The target is a TIGR01244 family phosphatase from Reinekea.

Target sequence: MSWTQIADNYFVSPQITLADVEEASRQGFDTIICNRPDAEDPGQPTFEEISAAATRAGMACIHIPMVNINISSAQVEALKPIVAEDKKVLAYCRSGRRSAVLFEATTQG

Starting nanobody, numbered sequentially along the chain: QVKLEESGGGLVQAGGSLRLSCAASGSINSNILRGWFRQAPGKEREFVADILWRFGFGYYADSVKGRFTIYRDNYKNTVYLQMNSLKPEDTAVYYCNAKNIYRQKRYWGQGTQVTVSS

Here is the predicted structure of the unmutated complex.
Amino acid sequence: MSWTQIADNYFVSPQITLADVEEASRQGFDTIICNRPDAEDPGQPTFEEISAAATRAGMACIHIPMVNINISSAQVEALKPIVAEDKKVLAYCRSGRRSAVLFEATTQG
Amino acid sequence: QVKLEESGGGLVQAGGSLRLSCAASGSINSNILRGWFRQAPGKEREFVADILWRFGFGYYADSVKGRFTIYRDNYKNTVYLQMNSLKPEDTAVYYCNAKNIYRQKRYWGQGTQVTVSS
Repeated sequence: MSWTQIADNYFVSPQITLADVEEASRQGFDTIICNRPDAEDPGQPTFEEISAAATRAGMACIHIPMVNINISSAQVEALKPIVAEDKKVLAYCRSGRRSAVLFEATTQG
Repeated sequence: QVKLEESGGGLVQAGGSLRLSCAASGSINSNILRGWFRQAPGKEREFVADILWRFGFGYYADSVKGRFTIYRDNYKNTVYLQMNSLKPEDTAVYYCNAKNIYRQKRYWGQGTQVTVSS
């Protein structure tokens, strides 16, 4: 896997597959965060599909959708408790860009 | 009040390389996207690349992936664009850009001309 590590326990990725969910479990990830709204592209796995796979693999899966890189306070507040815990996180969107932007916004206060 | 000053543009043959620099001064903070847009004659300004300042996450337009590299130097408050394997289609005025990730507003440099000849 070539997911991008941006902090000790925080990784970002382009759109993941159901196979990637299983690989994340094998690599010891605790939580998957989906920063992608459903139906952005044809053939995109829905949040529900990814979440079901994550649950089967023993991971939490959380939806914090972002339509663009402009951050809302609600998105930051939703991510804060996850960042505050020492959990290994894989966050994704179409390219990983939105996921990385939200993490930086959340860790800056 | 952000001031952005580009340098490094010039004339180069196809296949060549250039490195653009953009120094920032004024009230620029962390949580900033820093990067580059370009505008060719008769075309709209288009995104080239940017970097998320604190963690160094870079993002590229498809047309430049694998040829251009963006990186930063925190000490000098400067972002660089290394442009390799240049093509005539890369000819444009390159504008340095900064954007606070909480805001829509972008700050622009004056632009630097890059000309790629055959």

All structures and binding outcomes are computed predictions, and none has experimental support.

In the first step, Leu52→His + Arg103→His is predicted to lower binding. The binder's Leu52, in CDR2, rests on the target's helical residues Ala100, Val101 and Glu104, while Arg103 in CDR3 makes no lasting contact. The variant cannot be placed reliably on the target. A polar histidine may suit that largely nonpolar patch poorly, although the mutations are not tested separately.

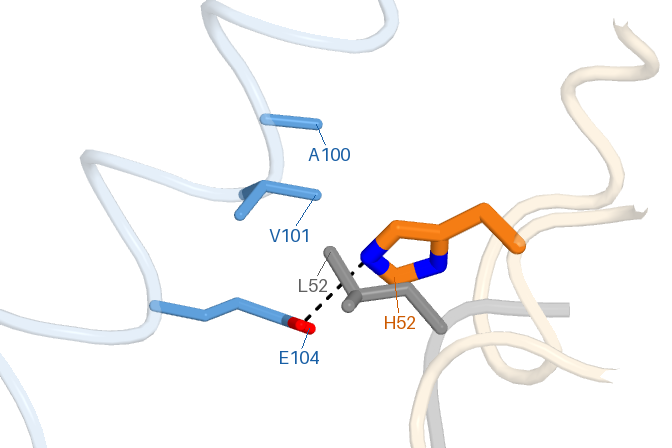
Leu52→His beside target Ala100, Val101 and Glu104, with the old side chain gray, the new one orange and target residues blue. Only one of the repeated predictions is pictured each time, with dashes for its possible hydrogen bonds; a bond that most other predictions lack is treated as absent in the text.

The Leu52→Tyr + Tyr59→Trp variant gives a predicted affinity loss and an uncertain binding position. Both CDR2 side chains grow, one beside the target's Ala100 and Val101 and the other against its Arg97. Crowding or a poorly accommodated hydroxyl could be responsible. The starting design remains the running best.

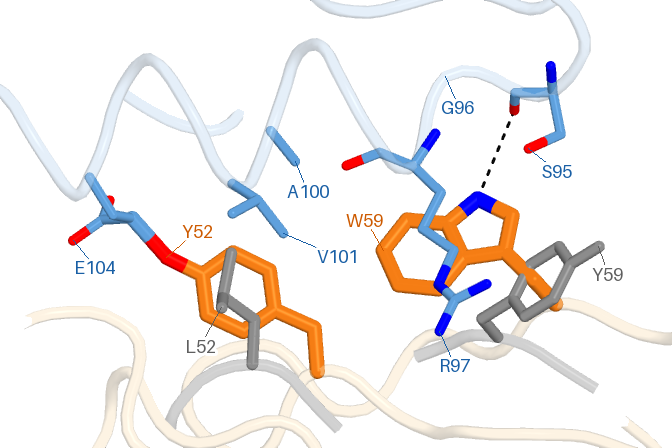
Leu52→Tyr + Tyr59→Trp with target Ser95 to Arg97, Ala100, Val101 and Glu104.

Versus the running best, the Tyr59→Ser variant is probably an equally good binder. Serine still touches the target's Arg97, and the framework residue Phe47 now leans on that arginine too, perhaps compensating for the missing ring. Position 59 evidently need not be aromatic here, but the mutation is not carried forward.

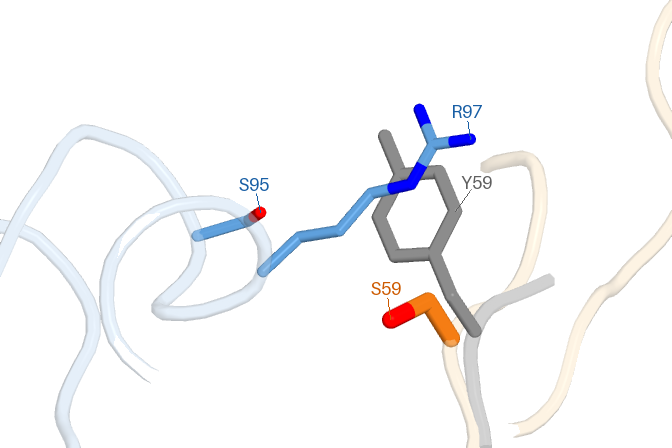
Tyr59→Ser with target Ser95 and Arg97.

Here Phe57→Leu + Tyr102→Leu raises predicted binding, and the variant becomes the running best. In CDR2, Phe57 touches the target's Thr4, Val12, Gly96, Arg97 and Ala100, whereas leucine reaches only Thr4. In CDR3, Leu102 stays against the target's Ala105 but lacks the tyrosine's hydrogen bond to its backbone.

Elsewhere, the binder's Leu52 leaves target Val101, and its Arg54 loses hydrogen bonds to Glu104 and Thr107. In exchange, its Phe47 meets Arg97 and its Tyr59 extends onto Ser95 and Gly96. The smaller side chains may let the nanobody settle differently, though neither can be credited alone.

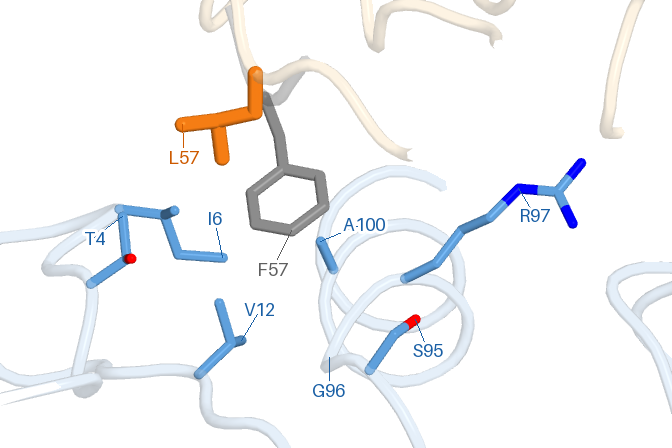
Phe57→Leu with target Thr4, Ile6, Val12, Ser95 to Arg97 and Ala100.

For Ile32→Arg + Leu33→Glu + Tyr59→Asp, the prediction is a large affinity loss, with no dependable model of the complex. In CDR1, Ile32 lies against the target's Glu104 and Leu33 grazes its Ile69 and Val101, while Tyr59 covers Ser95 to Arg97. Arginine near Glu104 and aspartate near Arg97 look complementary, but the cost of shedding water from the new charges may outweigh any attraction. The mutations are dropped.

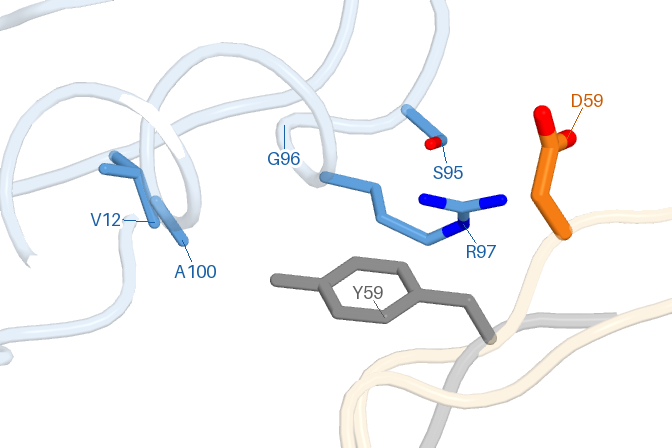
Tyr59→Asp with target Val12, Ser95 to Arg97 and Ala100.

Against the running best, the Gln104→Val variant is probably the stronger binder, and it is retained. The CDR3 glutamine rests on the target's loop residue Asn70, which valine only brushes. However, the binder's Leu33, Leu52 and Ile101 gain contacts with target Ile69, Val101 and Ala105, respectively. A compact side chain here may allow closer nonpolar packing nearby.

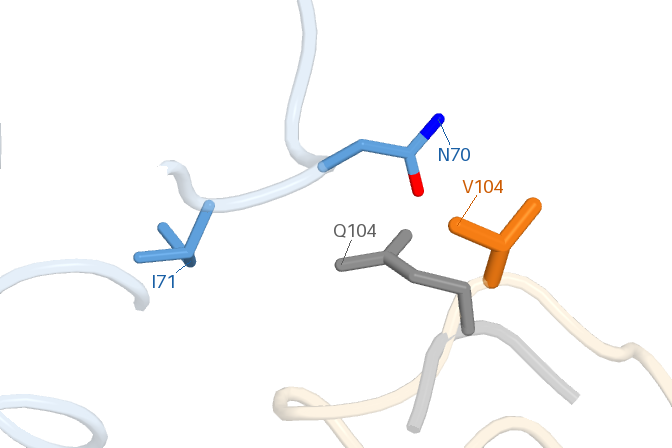
Gln104→Val with target Asn70 and Ile71.

Next, Asn31→Ser + Leu52→Phe + Lys99→Phe is predicted to raise binding, and all three mutations are kept. Ser31 in CDR1 preserves the contact with target Glu104, and Phe52 preserves those with Ala100 and Val101. Phe99 in CDR3 gives up the lysine's hydrogen bond to target Asn70 but stays on Ile69, a natural partner for a hydrophobic ring. The binder's Tyr59 gains a hydrogen bond to the Gly96 backbone, while its Leu33 draws away from Ile69 and Val101. Individual contributions are unresolved, but position 52 can evidently hold a nonpolar ring.

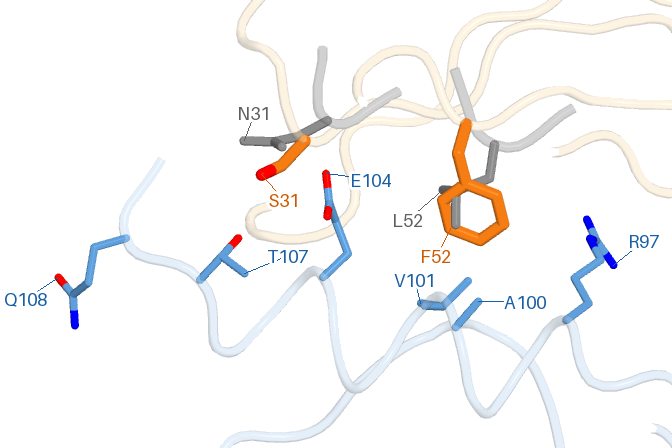
Leu52→Phe + Asn31→Ser with target Arg97, Ala100, Val101, Glu104, Thr107 and Gln108.

The Ser30→Gly + Phe55→His + Tyr59→Gln variant shows a large predicted affinity loss and no well-defined binding position. Ser30 in CDR1 only skims the target's Glu104, but Phe55 in CDR2 lies on the strand residue Ile6, and Tyr59 both covers Ser95 to Arg97 and bonds to Gly96. Replacing these rings with more polar groups plausibly weakens the CDR2 surface. The running best is unchanged.

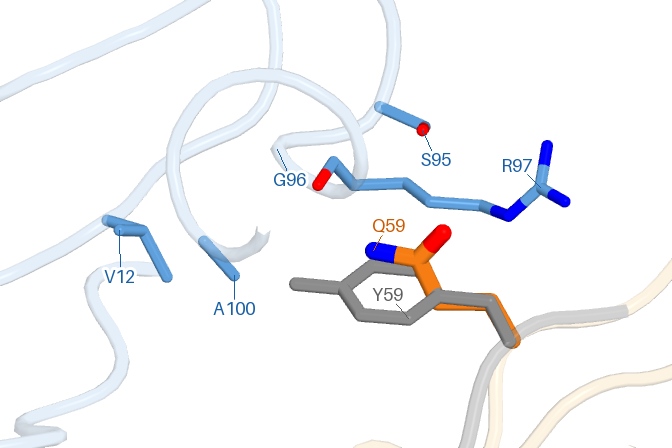
Tyr59→Gln, laid onto the earlier design's pose, with target Val12, Ser95 to Arg97 and Ala100.

Versus the running best, Ser30→Asn + Leu33→Ile + Arg106→Asn is probably a far weaker binder, and it yields no trustworthy complex. The binder's Ser30 and Leu33 make only marginal contacts, and its Arg106 in CDR3 sits near the like-charged target Arg97. Removing that repulsion might be expected to help, so the contacts do not explain the loss. The mutations are discarded.

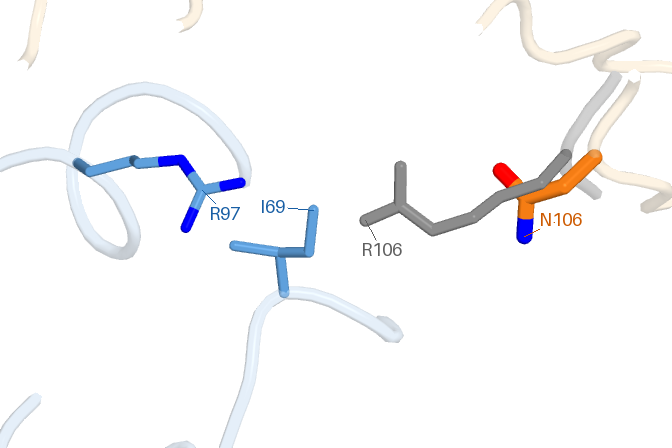
Arg106→Asn, laid onto the earlier design's pose, with target Ile69 and Arg97.

Here Ser30→Leu + Arg103→Thr + Lys105→Thr increases predicted binding, giving a new running best. Like the serine, Leu30 hardly reaches target Glu104, and CDR3 positions 103 and 105 have no persistent contact before or after. The gains appear at their neighbors, as the binder's Leu102 meets Gln108 and its Val104 meets Ile71. The effect is probably indirect, perhaps through loop shape or reduced positive charge.

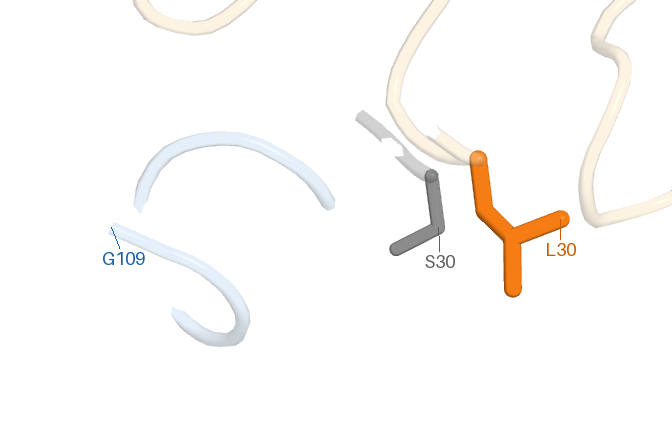
Ser30→Leu with target Gly109.

Ile101→Val brings a large predicted affinity loss and is not kept. The binder's Ile101, in CDR3, spans the target's Val101, Glu104 and Ala105. Valine, one carbon smaller, holds the first two but no longer reaches Ala105. Since this is the only mutation, the result suggests that the helical surface needs the full reach of isoleucine.

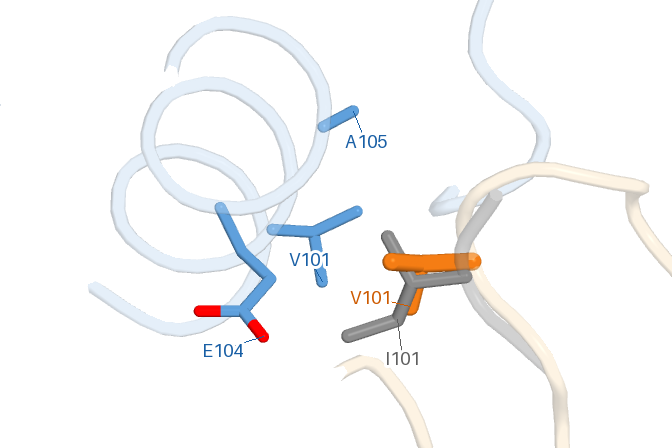
Binder Ile101→Val with target Val101, Glu104 and Ala105.

Compared with the running best, Phe52→Trp + Tyr59→Asp + Phe99→Val is probably a much weaker binder, and its placement is unresolved. Tryptophan may be too bulky for the target's Ala100 and Val101, aspartate replaces the ring over Ser95 to Arg97, and valine may fall short of Ile69. Any of these could contribute, and none is retained.

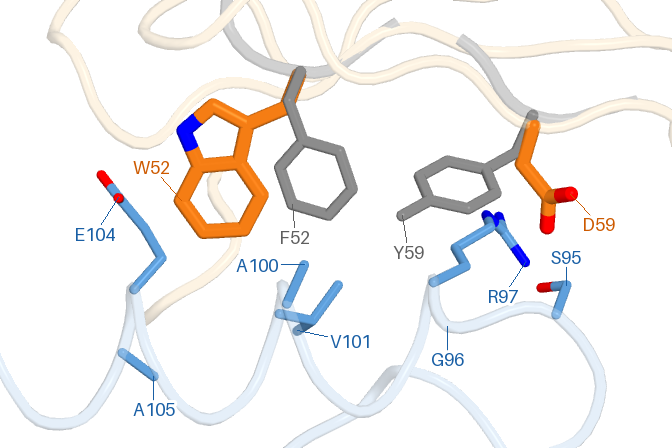
Tyr59→Asp + Phe52→Trp, laid onto the earlier design's pose, with target Ser95 to Arg97, Ala100, Val101, Glu104 and Ala105.

In the next step, Phe55→Tyr + Ile101→Val + Arg106→Asn sharply lowers predicted binding, leaving no reliable complex and the running best unchanged. The variant adds a hydroxyl near target Ile6, shortens the side chain that reaches Ala105 and removes the charge near Arg97. Ile101→Val causes a large predicted loss by itself, so little can be concluded about the other two.

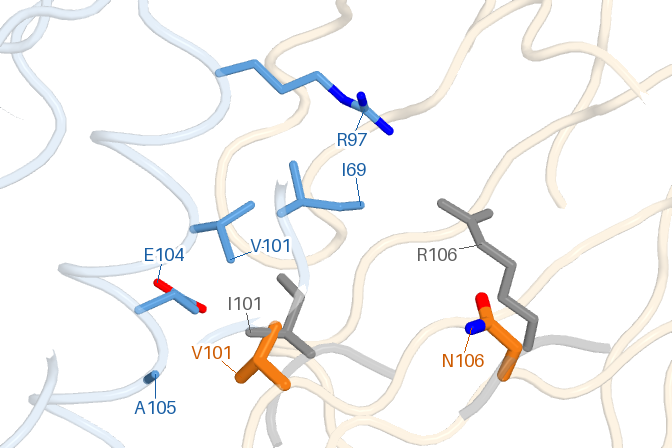
Ile101→Val + Arg106→Asn with target Ile69, Arg97, Val101, Glu104 and Ala105.

The Ile32→Phe variant gives a predicted affinity gain and is carried forward. At this stage neither side chain at CDR1 position 32 holds a contact with the target, but the binder's Phe55 gains one with Glu104. The new ring may support the neighboring CDR2 loop, although the contacts do not establish this.

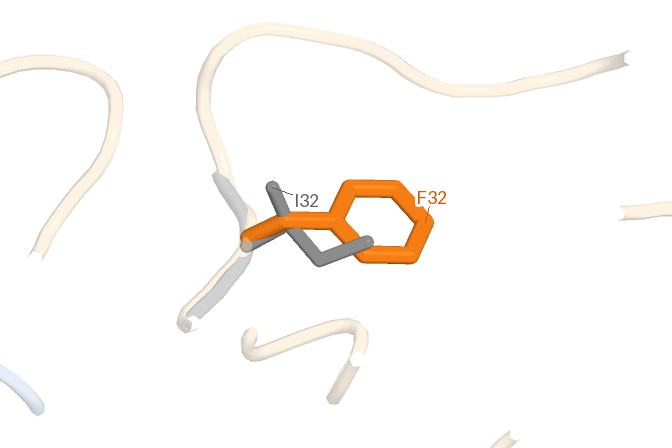
Ile32→Phe, with no target residue close enough to be drawn.

Versus the running best, the Arg54→Ser variant is probably a far weaker binder, and it is set aside. Arg54 in CDR2 lies along the target's Glu104 and Gln108, forming a salt bridge with the former and a hydrogen bond with the latter. Serine manages only a hydrogen bond to Glu104. Both the length and the charge of arginine appear to matter.

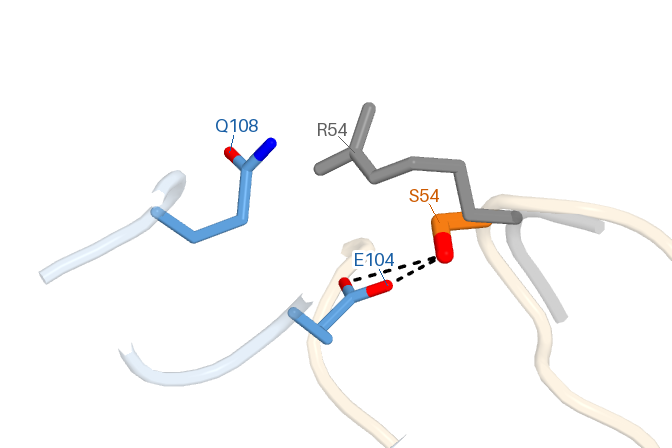
Arg54→Ser with target Glu104 and Gln108.

Here Phe55→Gly is predicted to lower binding greatly, and the variant has no credible placement on the target. The binder's Phe55 bridges the target's strand residue Ile6 and helical Glu104. Glycine removes that packing and may also loosen CDR2, which points to the ring as an anchor.

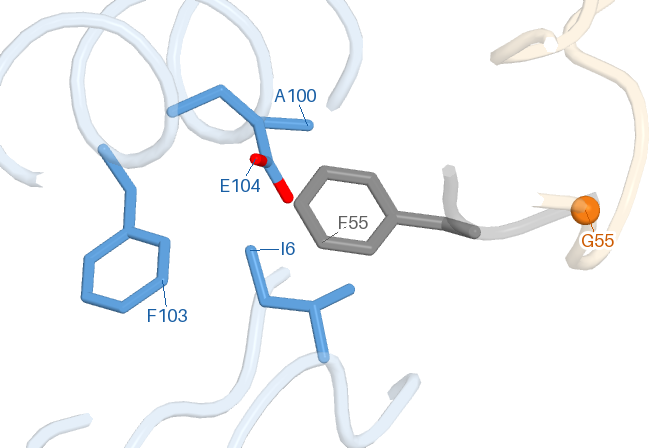
Phe55→Gly with target Ile6, Ala100, Phe103 and Glu104.

The best design overall is the one completed by Ile32→Phe. It also carries Ser30→Leu + Asn31→Ser + Leu52→Phe + Phe57→Leu + Lys99→Phe + Tyr102→Leu + Arg103→Thr + Gln104→Val + Lys105→Thr. Its interface is modelled with confidence, and its predicted binding is far stronger than that of the starting design.

Final sequence: QVKLEESGGGLVQAGGSLRLSCAASGSINLSFLRGWFRQAPGKEREFVADIFWRFGLGYYADSVKGRFTIYRDNYKNTVYLQMNSLKPEDTAVYYCNAFNILTVTRYWGQGTQVTVSS

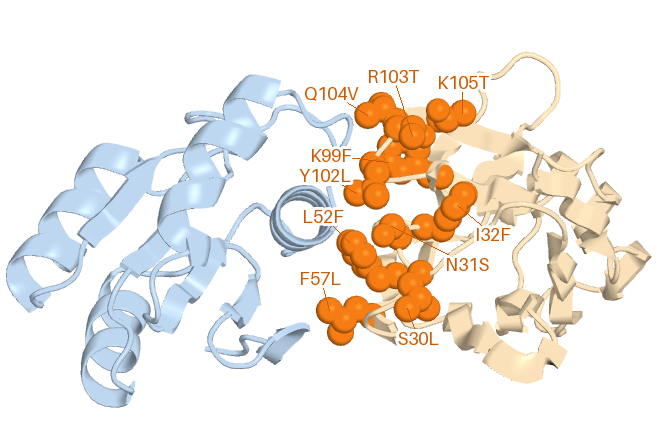
The whole final complex, with the target pale blue, the binder pale orange and side chains that differ from the start shown as orange spheres.

The predictions favor a binder that covers the target's helical surface from Arg97 to Gln108 with nonpolar side chains, supported by a few matched charges. Single mutations give the clearest evidence: a long, positive Arg54 against target Glu104 and Gln108, a hydrophobic ring at 55 against Ile6 and Glu104, isoleucine at 101 to reach Ala105, a compact valine at 104 beside Asn70 and Ile71, and phenylalanine at 32 behind the interface.

Combined mutations support Phe52 on target Ala100 and Val101, Phe99 on Ile69, Leu57 on Thr4, and Leu102 on Ala105 and Gln108. The binder's Phe47 and Tyr59 flank target Arg97, although serine is tolerated at 59 in the starting design. Salt bridges from binder Asp50 to Arg97 and Asp62 to Arg94 appear in the final model but are not tested by mutation.

The predictions disfavor shortening binder residues 54, 55 or 101. With less certainty, because they occur only in combinations, they also disfavor histidine, tyrosine or tryptophan at 52, aspartate, glutamine or tryptophan at 59, new charges at 32 and 33, and asparagine at 106.